The binder covers a helix and a neighboring strand on an AsnC family protein from Rhodobacterales. The binder is a 75-residue miniprotein, and every structure and binding change described here is computed rather than measured.

Target sequence: MRATFVQLRCKPGQTYKVAEQIMLKELHSELYSTSGDWDLLIKLYIPEDQDIGKFINEMLVDVAGVERSLTTLTFKAF

Starting design: GSLTVEIIEVSDKAKDVEIEPETKYYKLTFNLIQKLGVVAYEHEPEGDNLIVTFYKKDKNGNLVPILKIKIIPHN

Backbone model:
């Protein structure tokens, strides 16, 4: 498994509602609210034989309140 | 049917990319990630459309956009 990070920008006032929806999917490894331009940080462990885009789509499908997402891929853990 | 893809912006690093038809946006994005060696991508809804920006790192480690597309769903 490789780590993948997703940051979400949420509609004003909706960060905790978005976080609840993410928690109910039970696909994340870690979930944090953060300062700065992004509102939530999600750490995922995605099986190497699985389509990353499909996994992230399943996590975010029907989640209301998300304005933008940024997915950061990783290649090597140290 | 296949998704319609509209190229919004393209850099020299991606200008020759061939975008294969797909029915699922995540297959389309995964193919582009592999073809272009993308390290990060961002998506933003625009009504029923999806705006996707693909990034690589420059030699200084900064994210630079190399391709921006609009994915338009079909019936």
């Amino acid at each position: 498994m490789r780590a993948t990070f997703v940051q979400l920008r949420c509609k004003p006032g909706q960060t905790y509602k978005v976080a609840e929806q993410i928690m109910l999917k039970e696909l994340h490894s870690e979930l944090y609210s953060t300062s700065g331009d992004w509102d939530l940080l999600i750490k995922l462990y995605i099986p190497e034989d699985q389509d990353i885009g499909k996994f992230i789509n399943e996590m975010l499908v029907d989640v209301a309140g998300v304005e933008r997402s940024l997915t950061t891929l990783t290649f090597k853990a140290f | 049917g296949s998704l319609t893809v509209e190229i919004i912006e393209v850099s020299d690093k991606a200008k020759d990319v061939e975008i294969e038809p797909e029915t699922k946006y995540y297959k389309l994005t995964f193919n582009l990630i592999q073809k272009l060696g993308v390290v990060a991508y961002e998506h933003e809804p625009e009504g029923d459309n999806l705006i996707v920006t693909f990034y690589k790192k420059d030699k200084n480690g900064n994210l630079v956009p190399i391709l921006k597309i609009k994915i338009i769903p079909h019936n």

At the start, the binder's second strand pairs with the target's strand: binder Val39, Tyr41 and His43 form backbone hydrogen bonds with target Leu73, Thr71 and Ser69. Binder Glu42 and Glu44 form salt bridges with target Arg68. From the binder's helix, Tyr25 and Tyr26 lean on the target's helix around Asn57. All mutations are in the binder, and each variant is built on the best design so far, the working design.

Phe30 to His with Glu44 to Gln is predicted to be neutral for binding. Helix position 30 only grazes target Asp51 with either ring. Gln44 trades the salt bridge to target Arg68 for a hydrogen bond, which may preserve enough of the interaction.

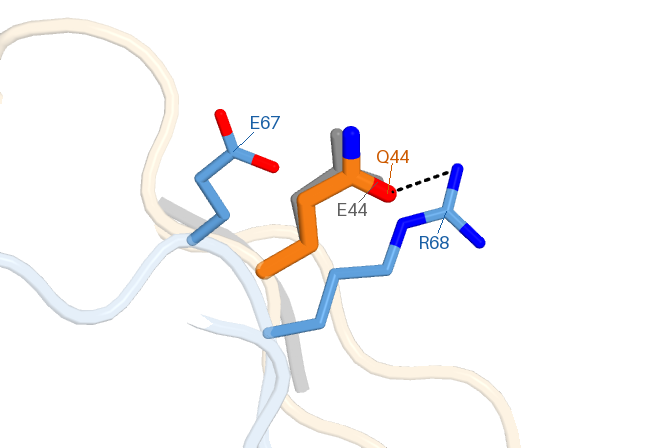
Glu44 to Gln beside target Glu67 and Arg68, with the old side chain gray, the new one orange and target residues blue. Dashes in these pictures mark polar contacts in a single prediction; the text counts only contacts that most of the models share.

The variant with His43 to Gln and Tyr55 to Phe is predicted to bind far more tightly and becomes the working design. Gln43 keeps the backbone bond to target Ser69 but loses a further hydrogen bond to it. Phe55, on the third strand, brushes target Leu70 as tyrosine did. Binder Glu42 gains packing against target Arg68, but these small shifts hardly explain the size of the gain.

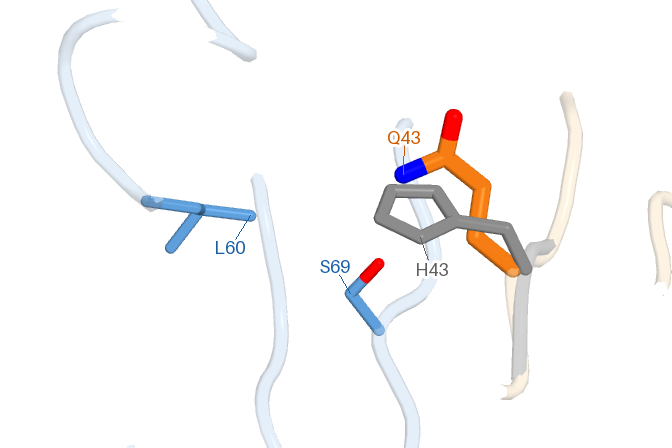
His43 to Gln, with target Leu60 and Ser69.

With Glu42 to Arg and Glu44 to Leu, predicted binding worsens sharply, and no reliable complex emerges. Both acidic partners of target Arg68 are gone, and the positive charge replacing one probably repels it.

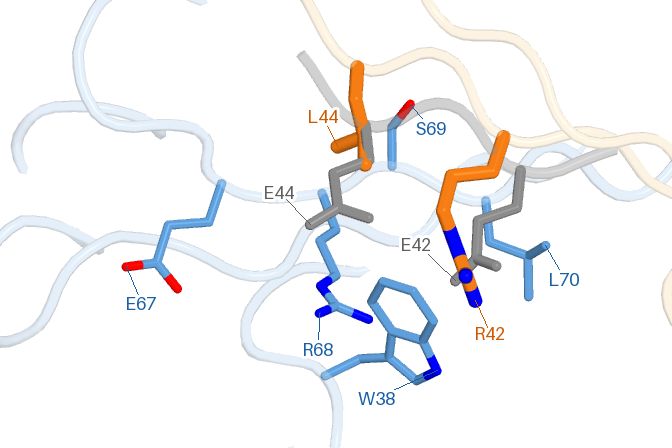
Glu42 to Arg and Glu44 to Leu, with target Trp38 and Glu67 through Leu70.

Set against the working design, Val38 to Ala is superior in modelled binding and is kept. This loop residue gives up a faint contact with target Phe75 and still skims Leu73. Binder Phe30 now packs against target Ile52, Gly53 and Leu73, so the smaller side chain may let the helix settle closer.

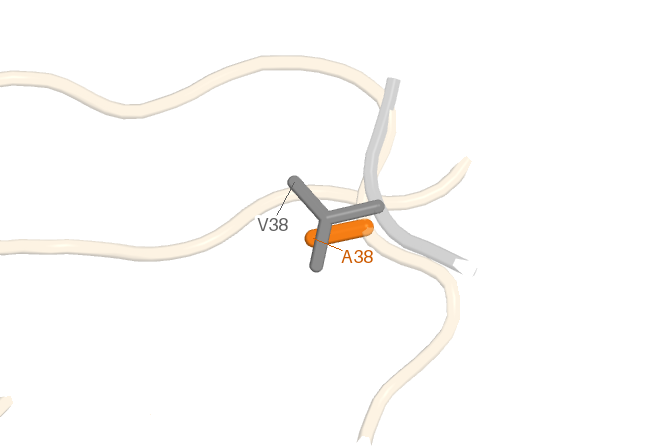
Val38 to Ala, with no target residue close enough to draw.

Tyr26 to Phe with Glu44 to Gln gives a binder expected to be looser. Phe26 retains the packing on target Gly53, Lys54 and Asn57, while Gln44 again exchanges a salt bridge for a hydrogen bond. Binder Phe30 slips from its new contacts toward target Asp51. Either loss could contribute.

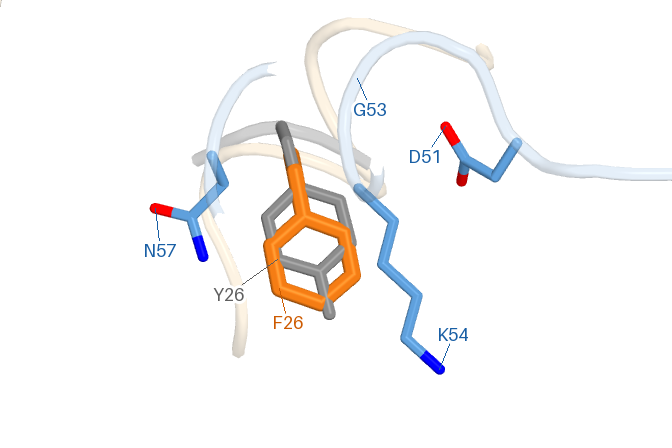
Tyr26 to Phe, with target Asp51, Gly53, Lys54 and Asn57.

Combining Tyr25 to Trp, Tyr26 to Ile, Phe30 to Tyr and Tyr41 to Phe is predicted to be strongly destabilizing for binding. The binder finds no dependable placement. Three residues facing the target's helix change shape together with one resting on target Thr71, so the cause cannot be singled out.

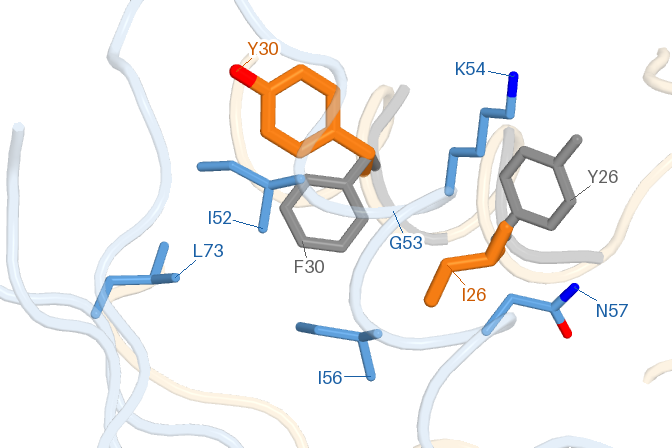
Tyr26 to Ile and Phe30 to Tyr, with target Ile52 through Lys54, Ile56, Asn57 and Leu73.

The variant with Lys13 to Glu and Phe30 to Asp is computed to bind more tightly and is carried forward. Loop position 13 has no lasting target contact before or after. Asp30 gives up the ring's packing on target Ile52 and Leu73 but hydrogen bonds to the backbone of Ile52, Gly53 and Lys54. The first turn of a helix has free amide groups that suit a carboxylate, and this capping plausibly outweighs repulsion from nearby target Asp51.

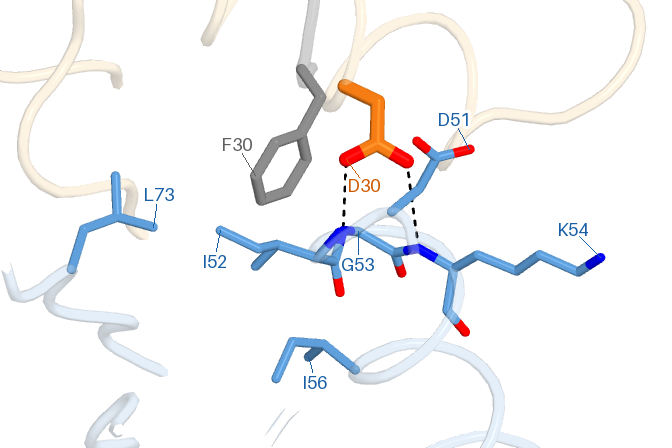
Phe30 to Asp, with target Asp51 through Lys54, Ile56 and Leu73.

For Tyr26 to Leu, Asp30 to Phe, Val39 to Asp and Glu44 to Gln together, modelled binding falls steeply, leaving no trustworthy pose. The helix cap and a salt bridge are removed, and a charge replaces the valine that lay against target Phe75. Any of these, or the loss of the ring at 26, could matter.

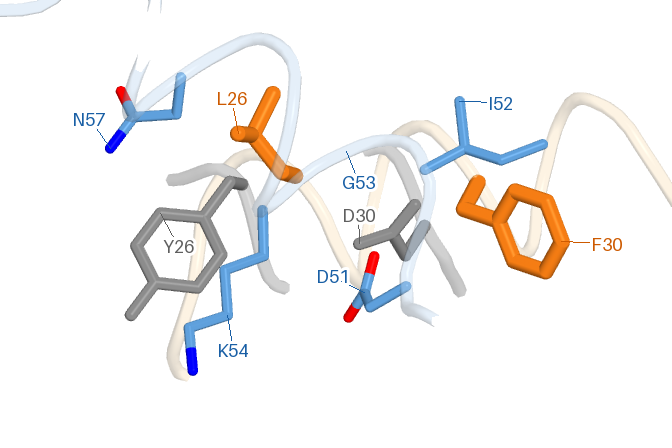
Asp30 to Phe and Tyr26 to Leu, with target Asp51 through Lys54 and Asn57.

Asn31 to Pro with Lys56 to Leu is far inferior in predicted binding and yields no convincing complex. Neither original residue, on the helix and third strand respectively, touches the target steadily. Proline lacks an amide hydrogen and may distort the binder's helix right beside Asp30.

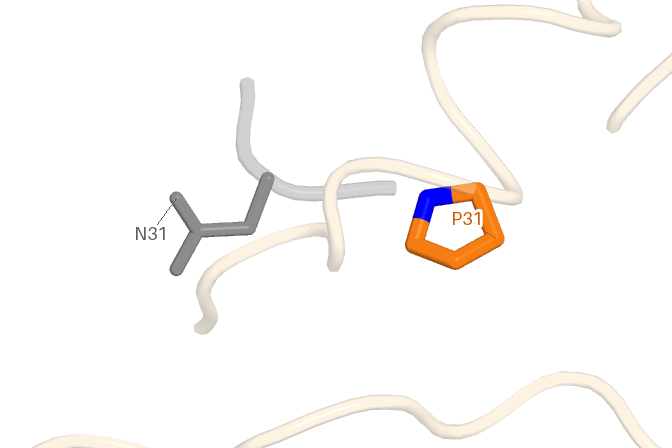
Asn31 to Pro laid onto the earlier design's pose, with no target residue close enough to draw.

Tyr26 to Arg, Ile33 to Val, Ala40 to Val and Glu42 to Tyr make a binder that is likely much looser, with its placement unresolved. Arg26 would bring positive charge near target Lys54, and Tyr42 cannot form a salt bridge with Arg68. Ile33 and Ala40 had only light contacts along the target's strand, so their share is unclear.

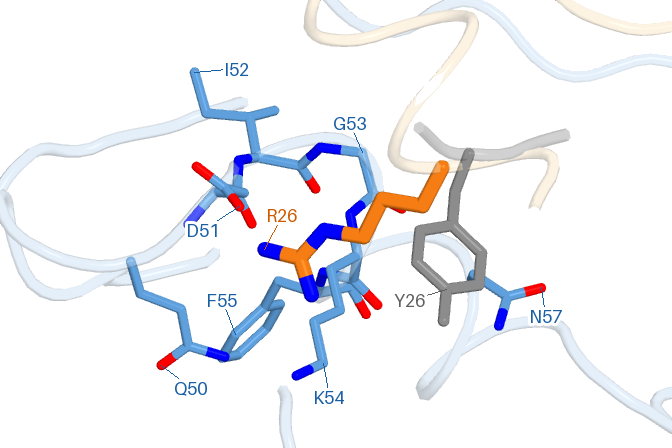
Tyr26 to Arg laid onto the earlier design's pose, with target Gln50 through Phe55 and Asn57.

Asp30 to Leu is computed to be highly destabilizing for binding. Leucine still packs on target Asp51 and removes the charge conflict, but it loses the Gly53 packing and the hydrogen bonds to the target's backbone. This single mutation supports the inference that the cap is worth more than the repulsion costs.

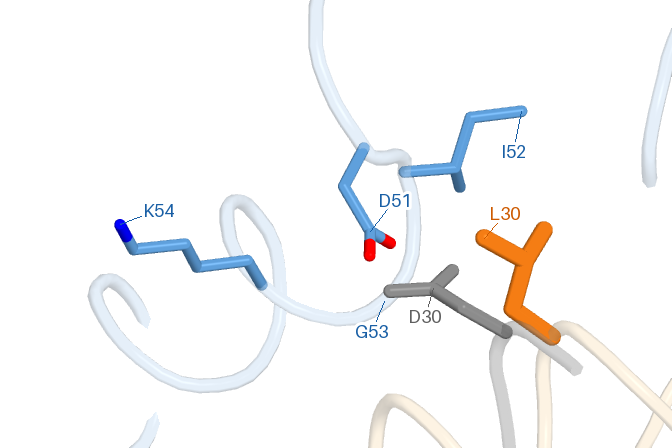
Asp30 to Leu, with target Asp51 through Lys54.

The variant with Tyr26 to Glu, Tyr41 to His, Glu44 to Lys and Pro45 to Ala is expected to bind much less tightly. Glu26 loses contact with target Asn57, Lys44 puts a like charge beside Arg68, and binder Glu42 stops packing on that arginine. His41 keeps its contacts with target Thr71, and Ala45 adds a backbone bond to Glu67, apparently too little to compensate.

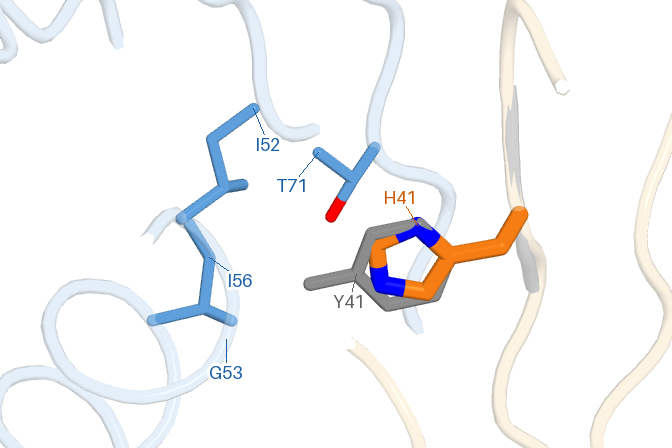
Tyr41 to His, with target Ile52, Gly53, Ile56 and Thr71.

With Tyr26 to Asn, Ala38 to Glu, Ala40 to Val and Glu44 to Asp, predicted binding deteriorates greatly, and no pose can be trusted. Possible causes include the missing ring at 26, added bulk at both alanines, and an acid too short to reach target Arg68 well.

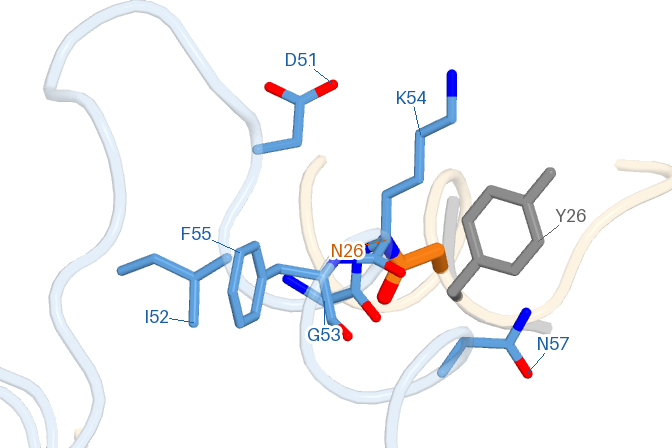
Tyr26 to Asn laid onto the earlier design's pose, with target Asp51 through Phe55 and Asn57.

Tyr25 to Asp, Thr29 to Ile, Lys56 to Leu and His74 to Asn prove superior in computed binding and enter the working design. Asp25 merely grazes target Asn57, which tyrosine packed against and hydrogen bonded to, and binder Tyr26 loses its Gly53 contact. The other mutated positions have no steady target contact, so the interface does not explain the gain. Leu56 being tolerated here points to Pro31 as the likelier problem in their earlier pairing.

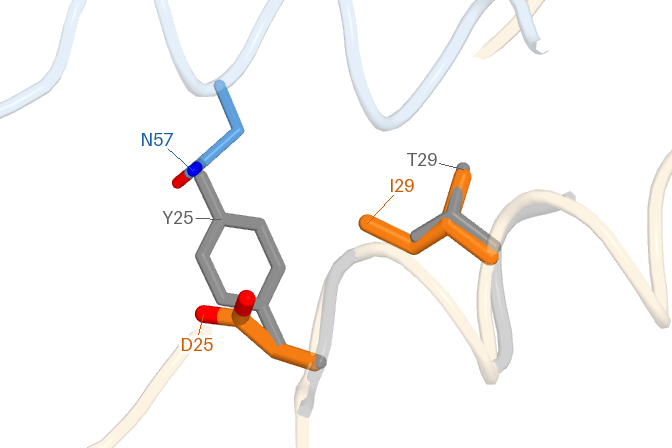
Tyr25 to Asp and Thr29 to Ile, with target Asn57.

Ala40 to Asn with Glu44 to Leu is likely a far looser binder, without a credible bound arrangement. Leu44 cannot pair with the charge of target Arg68, and Asn40 may crowd the spot where alanine skimmed target Leu70, Thr71 and Thr72.

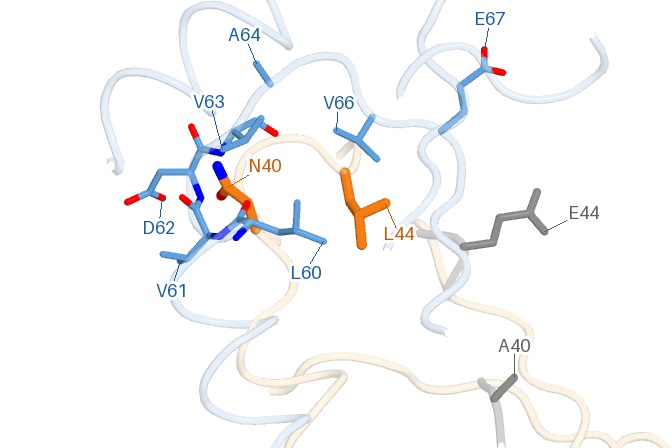
Ala40 to Asn and Glu44 to Leu laid onto the earlier design's pose, with target Leu60 through Ala64, Val66 and Glu67.

Lys27 to Asp is predicted to be about neutral for binding and is not kept. This helix position goes from no steady contact to a like charge near target Asp51, seemingly at little cost.

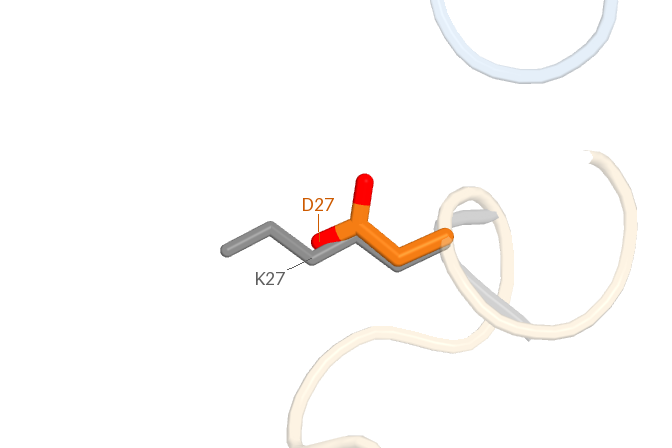
Lys27 to Asp, with no target residue close enough to draw.

The best design carries Lys13 to Glu, Tyr25 to Asp, Thr29 to Ile, Phe30 to Asp, Val38 to Ala, His43 to Gln, Tyr55 to Phe, Lys56 to Leu and His74 to Asn. It has a confidently modelled interface and is predicted to bind far better than the start.

Final design: GSLTVEIIEVSDEAKDVEIEPETKDYKLIDNLIQKLGAVAYEQEPEGDNLIVTFFLKDKNGNLVPILKIKIIPNN

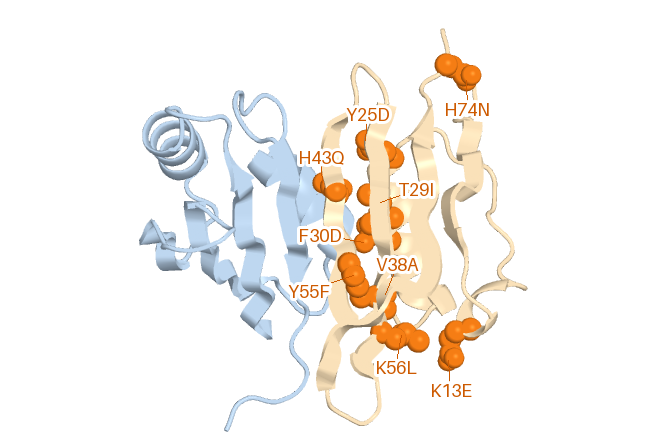
The final complex, with the target pale blue, the binder pale orange and side chains that differ from the start as orange spheres.

The predictions favor a binder strand that pairs through positions 39, 41 and 43 with target Leu73, Thr71 and Ser69, with valine at 39 against Phe75, tyrosine at 41 against Thr71, and glutamates at 42 and 44 for Arg68. On the binder's helix, they favor aspartate at 30 to cap the target's helix and tyrosine at 26 against Lys54 and Asn57, while the tyrosine at 25 appears dispensable. Alanine is preferred to valine at 38.

The clearest thing to avoid is replacing the capping aspartate with leucine. On evidence from combined mutations only, the predictions also disfavor positive or hydrophobic side chains facing target Arg68, replacement of Tyr26, larger residues at 40, and proline in the binder's helix.